We begin with a nanobody that, as modelled, leans mostly on its CDR2 loop to hold a DNA-binding domain-containing protein of the LytTR family of transcriptional regulators, from Emticicia.

The target: MEANLTIENTLVHVGGRKKLPTRNIINMDADENYTIITMNTGQKIIVATTLKKIEAKVTDFKNFVRVNKSTILNTDYARLHENTFVLPDKRVVEFSRRKWKKFQTTIAQQAS

The starting nanobody: QVQLQESGGGSVQAGGSLTLSCAASGYDSFFSVMGWFRQAPGKENEGVAAITNIFGRTTYADSVKGRFTISRDNAKDTVYLRMNSLKPEDTAIYYCASWPGLEIARREPAYWGQGTQVTVSS

Here is the predicted structure of the unmutated complex.
Amino acid sequence: MEANLTIENTLVHVGGRKKLPTRNIINMDADENYTIITMNTGQKIIVATTLKKIEAKVTDFKNFVRVNKSTILNTDYARLHENTFVLPDKRVVEFSRRKWKKFQTTIAQQAS
Amino acid sequence: QVQLQESGGGSVQAGGSLTLSCAASGYDSFFSVMGWFRQAPGKENEGVAAITNIFGRTTYADSVKGRFTISRDNAKDTVYLRMNSLKPEDTAIYYCASWPGLEIARREPAYWGQGTQVTVSS
């Protein structure tokens, strides 16, 4: 099979002098002043960078969504079910009310 | 469990247009990545286009860029391939396919359709 299709492979700075490929990140969770990054391999990477700072670094990649105060996820790995995302490990992440409203607006604009 | 059903294939003269459809059904029909492959007589399979679910990020083979457009209607679980400016070398069986993740270049699709013939005459 010829390998001629590639979905974006861009590196993003996540703190601690680490660059990670955006296509390999499933989700990122706040843990006090740290962020735990879950990779598509199952590996967890801990960085001393707040989720808010990381959100600013991934804002240009439209597939990343801040769902609530605790979680940013990569929608390429997630299933939307009502106001929740279901991750590959079956974890359910619920939108905060404000983030859900914003997300619905974003999706409606793409459908037009 | 999961079924992918292509439609819209046929014969057309060079310069013409066709739109292929791929309806997904069955268990877990909402896929992260869906796309199209094609196989011409005597050639290996070639990836044509792929699209992600929610935000519709796309990628195309160089040979079809600017001529083909992939799109997705998640409400209908259907993926479309609009093919414009068709050339005889686009003649192939076109297969709908789905992937469990973003590693489409290095992984085989999890599900394949049966294929639909596209024939472009000069």

Numbering runs sequentially along each chain and follows no antibody scheme. The binder's I54 and F55 rest on a largely hydrophobic patch around the target's T75 and F103, and its R57 forms a salt bridge with the target's D76. CDR1 reaches the target's R79, and CDR3 its I7 and Y77. Every structure and binding change we discuss is a computer prediction, not an observation. Each mutant is compared with the template, the best design so far, and the swaps are always in the binder.

The first mutant combines F30G in CDR1 with L102P in CDR3, where the old side chains lie against the target's R79 and Y77, respectively. Predicted affinity rises sharply, and this becomes the template. G30 makes no lasting contact, while P102 meets the target's I7, R23, D76 and Y77. Proline may brace the loop in a shape that fits, though either swap could contribute.

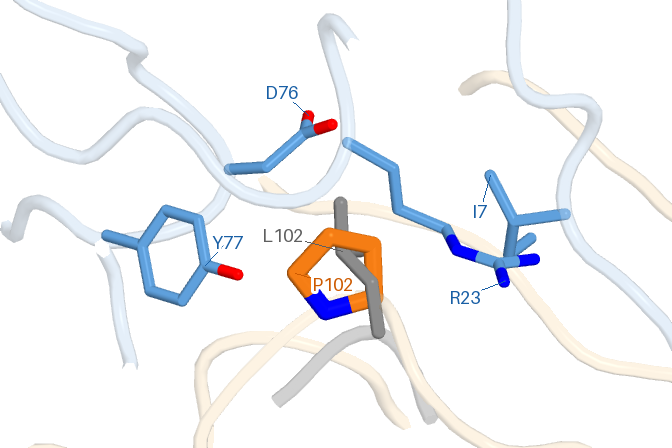
L102P beside the target's I7, R23, D76 and Y77, with the old side chain gray, the new one orange and target residues blue. Only one of the repeated predictions is pictured each time, with dashes for its possible hydrogen bonds; the discussion ignores those that don't recur across predictions.

Next come I54M and E103M. The isoleucine sits against the target's T75, L80, F85 and F103, and the glutamate hydrogen-bonds to its N40. The calculation strongly disfavors the pair. M54 loses the target's F85, and M103 trades the hydrogen bond for contact with R23. Flexible methionine may be a poor substitute for either a branched or a polar side chain.

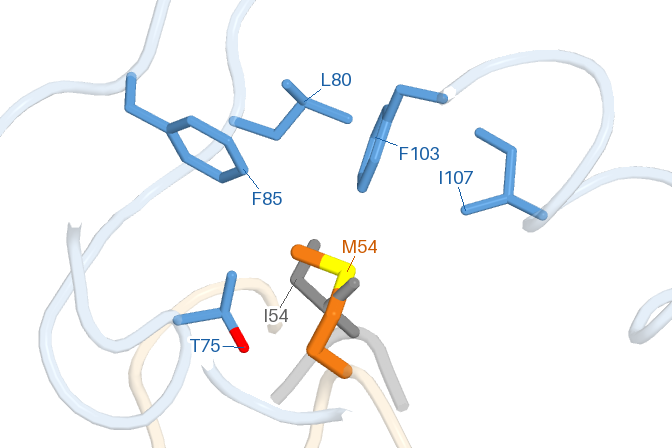
I54M with the target's T75, L80, F85, F103 and I107.

Now take Y27R and A105N. The CDR1 tyrosine has no persistent partner, and the CDR3 alanine only grazes the target's A3, L5 and T6. Predicted affinity is essentially unchanged, so the template stays. R27 finds no partner either, and N105 brushes the target's L5, T6 and R23. Both positions appear peripheral.

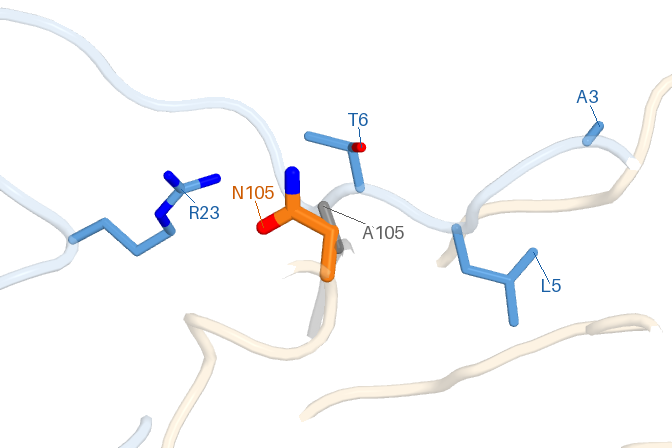
A105N near the target's A3, L5, T6 and R23.

In CDR2, N53H and R57M replace an asparagine that hydrogen-bonds to the backbone of the target's A78 and the arginine paired with its D76. Predicted affinity falls steeply. H53 merely skims the target's A78 and R79, and M57 its I7 and R23. Losing both polar links is the likely cost, since methionine has no charge to offer an aspartate.

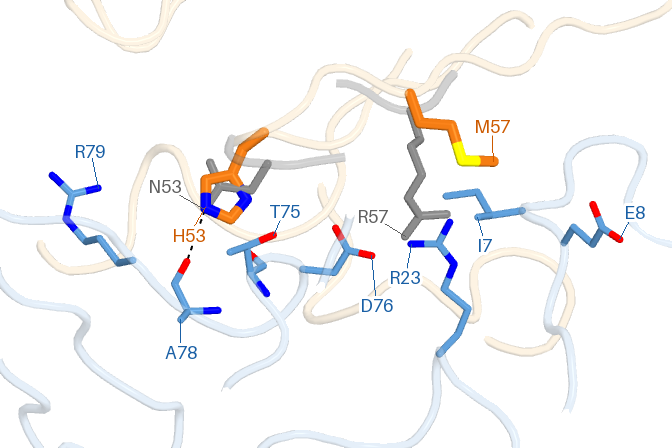
N53H and R57M among the target's I7, E8, R23, T75, D76, A78 and R79.

Y27Q and D28P take us back to CDR1, where the tyrosine is unengaged and the aspartate now only brushes the target's R79. The calculation is about indifferent, and we keep the template. Q27 grazes the target's K90 and P28 settles against R79, contacts that seem to add little.

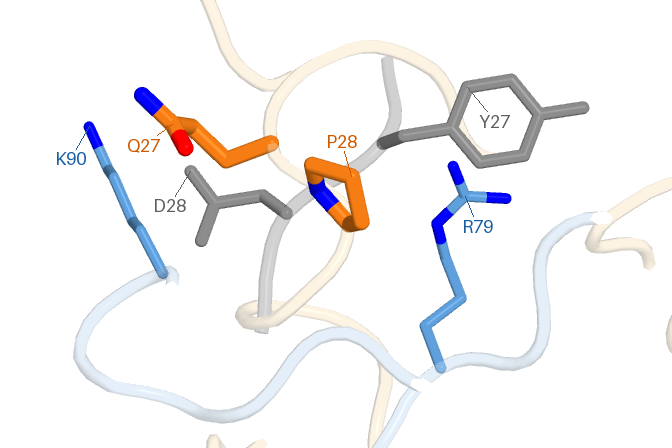
D28P and Y27Q near the target's R79 and K90.

Consider S29Y with P102K. The serine lightly touches the target's P88, and the proline nestles among its I7, R23, D76 and Y77. This mutant is heavily disfavored by the calculation. The binder shifts, leaving Y29 without a stable partner and K102 against the target's P88. A long, charged lysine probably cannot fill the proline's compact site.

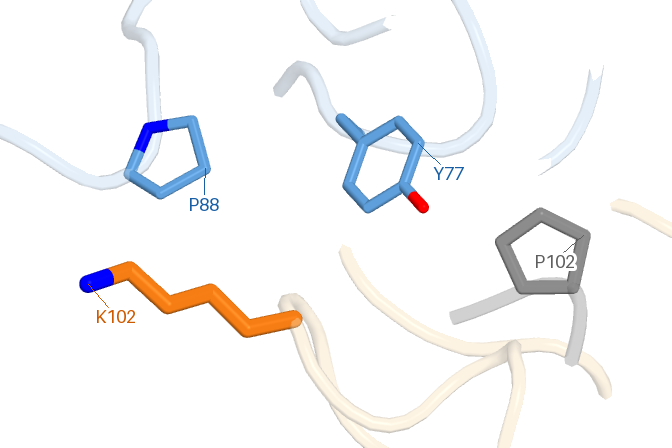
P102K with the target's Y77 and P88, the old binder laid onto the new pose.

P102G changes that same proline, and comes with R106Y at a CDR3 position that has no regular contact. Here predicted affinity falls a long way. Y106 gains packing and a hydrogen bond to the backbone of the target's N40, but G102 keeps only a faint touch on Y77. Glycine offers neither proline's surface nor its rigidity, which may outweigh that gain.

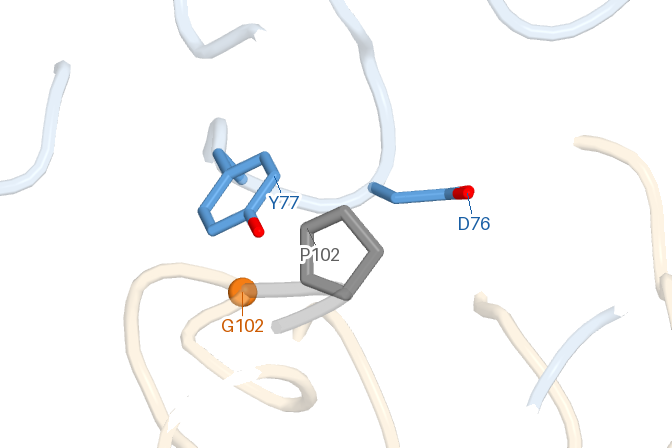
P102G with the target's D76 and Y77, the old binder laid onto the new pose.

We turn to F55M and I104M. The phenylalanine spans the target's K62, N63, V65, T75, F103 and Q110, while the isoleucine lies on its L5 and I7. The calculation disfavors this mutant. M104 keeps both partners, but M55 retains just the target's K62 and T75, suggesting that a thin chain cannot cover what the flat ring does.

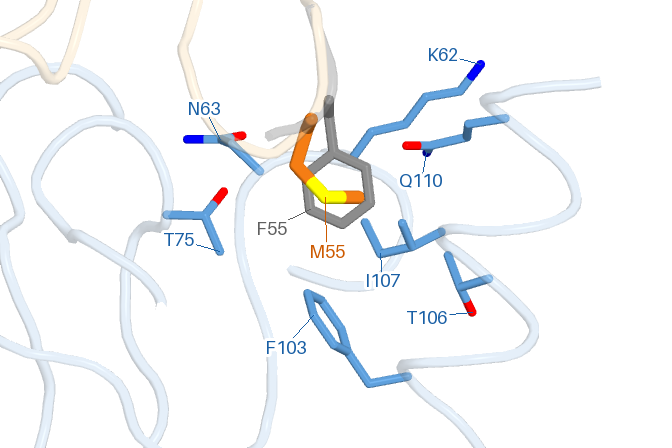
F55M amid the target's K62, N63, T75, F103, T106, I107 and Q110.

S32R and I54F alter a CDR1 serine bonded to the backbone of the target's D76 and the isoleucine in the hydrophobic patch. Predicted affinity falls. R32 bonds to the backbone of the target's Y77 instead, F54 loses the target's F103, and the binder's N53 lets go of A78. The bulkier side chains may be nudging CDR2 out of place.

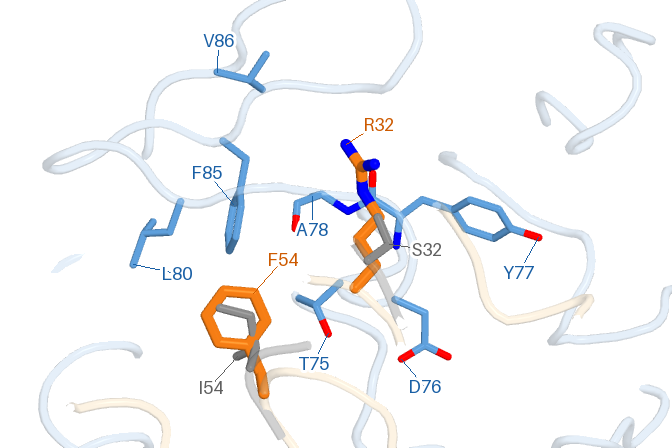
I54F and S32R with the target's T75, D76, Y77, A78, L80, F85 and V86.

What about R57K with I104W? The arginine holds the target's D76, and the isoleucine covers its L5 and I7. The pair is strongly disfavored by the calculation, which finds no reliable placement for the binder. Lysine may not reproduce arginine's geometry, or tryptophan may be too large, but we have no contacts to tell us.

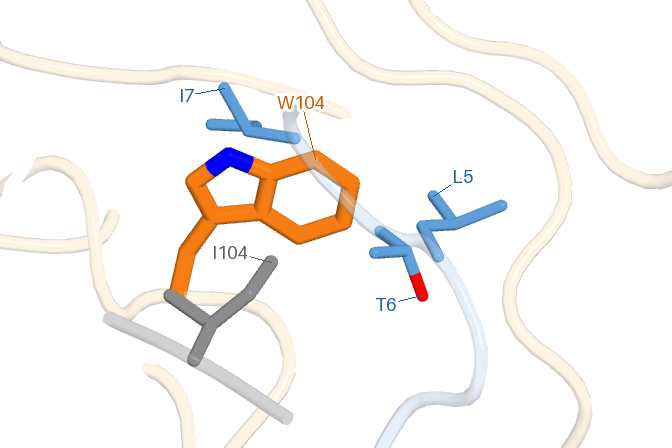
I104W with the target's L5, T6 and I7.

T52Y and N53T change neighbors in CDR2: the threonine rests on the target's I7 and D76, and the asparagine bonds to the backbone of A78. Predicted affinity falls sharply, and again the binding position is uncertain. Crowding by tyrosine at 52 is plausible, but remains a guess.

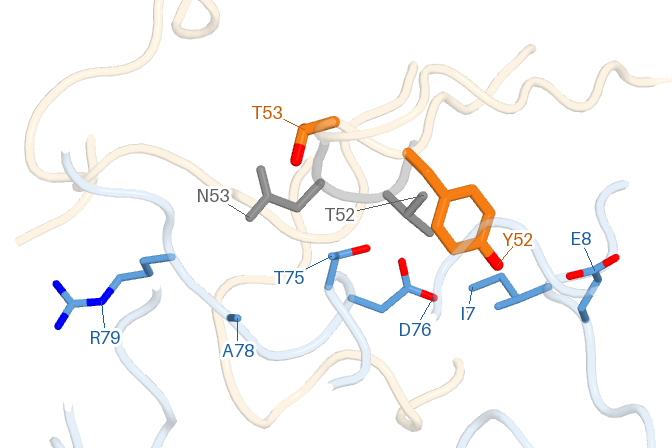
T52Y and N53T with the target's I7, E8, T75, D76, A78 and R79.

G30F restores the original phenylalanine where glycine has no partner, while F55L replaces the ring lying across the target's K62, V65, F103 and their neighbors. The calculation disfavors this by a wide margin. F30 contacts the target's R79, V86, L87 and P88, whereas L55 keeps only N63, T75 and F103. Extra CDR1 contact apparently cannot make up for the smaller side chain, and may itself be unhelpful.

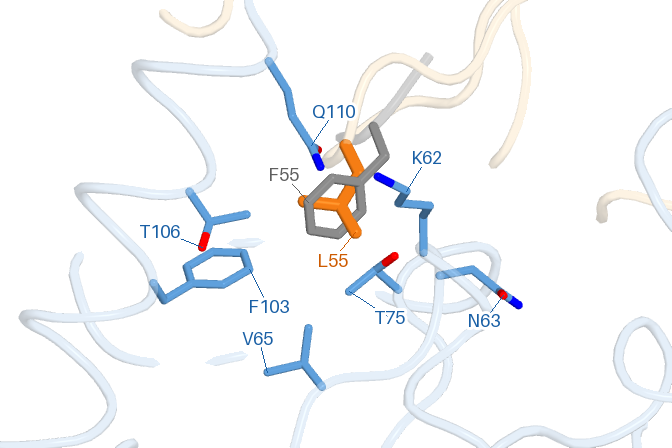
F55L with the target's K62, N63, V65, T75, F103, T106 and Q110.

Y27H and E103T pair the unengaged tyrosine with the glutamate that bonds to the target's N40. Predicted affinity falls. H27 remains unengaged, and T103 only skims the target's N40 and Y77. Since other swaps at 27 were tolerated, the missing hydrogen bond is the likelier cause.

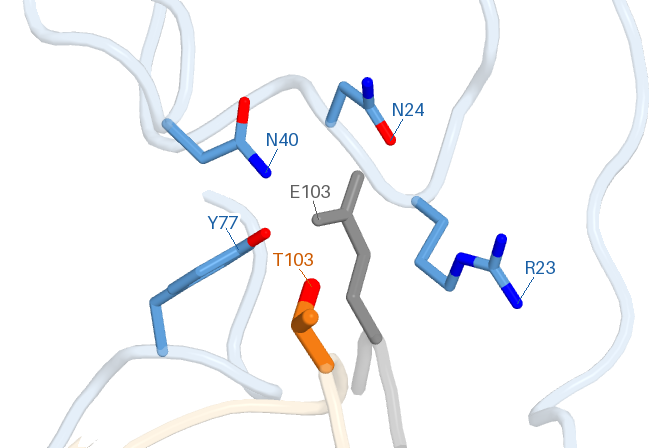
E103T near the target's R23, N24, N40 and Y77.

F55L returns, now with A105S, changing the broadly packed ring and the alanine that grazes the target's N-terminal stretch. This too is disfavored by the calculation. L55 holds only the target's N63, and S105 has no steady partner. Leucine again seems too small to cover the patch.

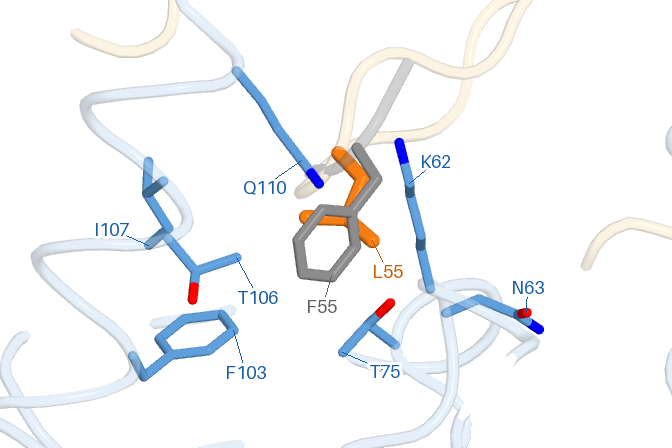
F55L beside the target's K62, N63, T75, F103, T106, I107 and Q110.

F55N and E103D shorten both the side chain in that patch and the one reaching the target's N40. Predicted affinity falls. N55 hydrogen-bonds to the target's T75 and K62 backbone, and D103 forms a salt bridge with its R23. These new polar links apparently do not repay the lost aromatic packing and N40 bond.

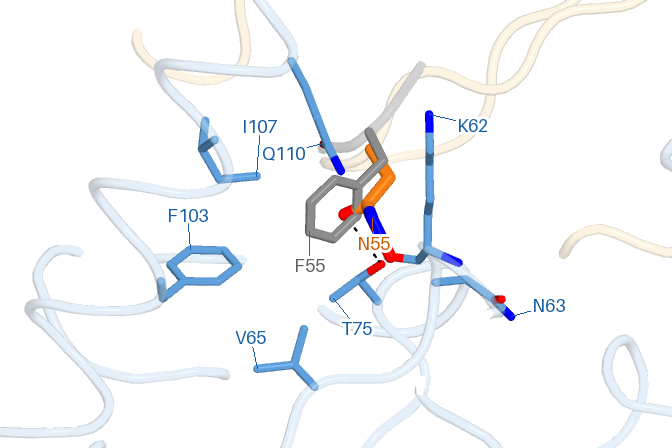
F55N with the target's K62, N63, V65, T75, F103, I107 and Q110.

Now N53Y and I54V, where the asparagine bonds to the backbone of the target's A78 and the isoleucine lies on its T75, L80, F85 and F103. The calculation favors this mutant, and it becomes the template. Y53 rests on the target's R79 and L80 and hydrogen-bonds to the L80 backbone, while V54 keeps T75, F85 and F103. Valine preserves isoleucine's branching and may leave room for tyrosine to take over L80, though we cannot separate the two swaps.

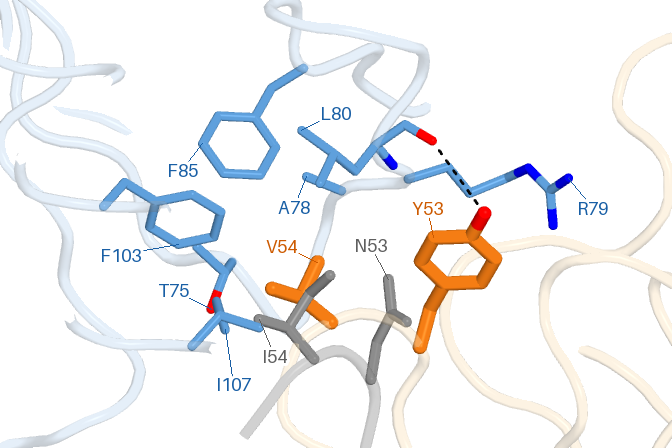
I54V and N53Y with the target's T75, A78, R79, L80, F85, F103 and I107.

That mutant is the best overall, carrying F30G, N53Y, I54V and L102P. Its predicted affinity is far above the starting design's, with moderate confidence in the modelled interface.

The final nanobody: QVQLQESGGGSVQAGGSLTLSCAASGYDSGFSVMGWFRQAPGKENEGVAAITYVFGRTTYADSVKGRFTISRDNAKDTVYLRMNSLKPEDTAIYYCASWPGPEIARREPAYWGQGTQVTVSS

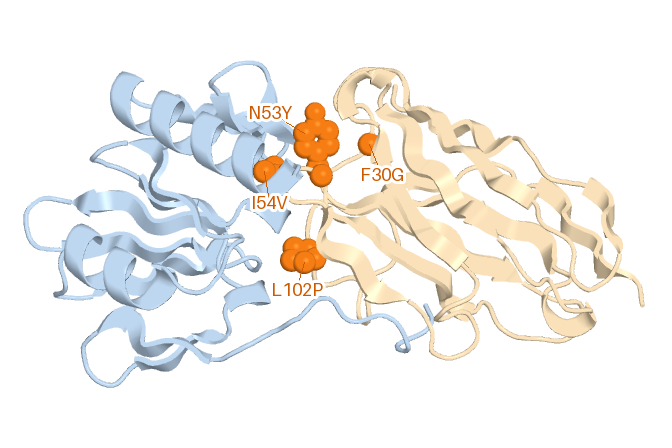
The final complex, target pale blue and binder pale orange, with side chains that differ from the start as orange spheres.

So what does this target want? Because the swaps came in pairs, each preference is an inference. The predictions put CDR2 at the center. They favor tyrosine at binder position 53 against the target's R79 and L80, a branched hydrophobic residue at 54 against its F85 and F103, and phenylalanine at 55 across the patch around V65 and T75. They also favor keeping threonine at 52 and arginine at 57 beside the target's D76.

In the binder's CDR3, the predictions favor proline at 102 against the target's I7 and Y77, glutamate at 103 to reach its N40, and isoleucine at 104 on its L5. In CDR1 they favor small residues at 30 and 32, while 27 and 28 look tolerant, as does 105 in CDR3. They argue against shrinking the ring at 55, replacing the proline at 102, or adding bulk at 52, 54 or 104. New contacts elsewhere are not predicted to make up for weakening this core.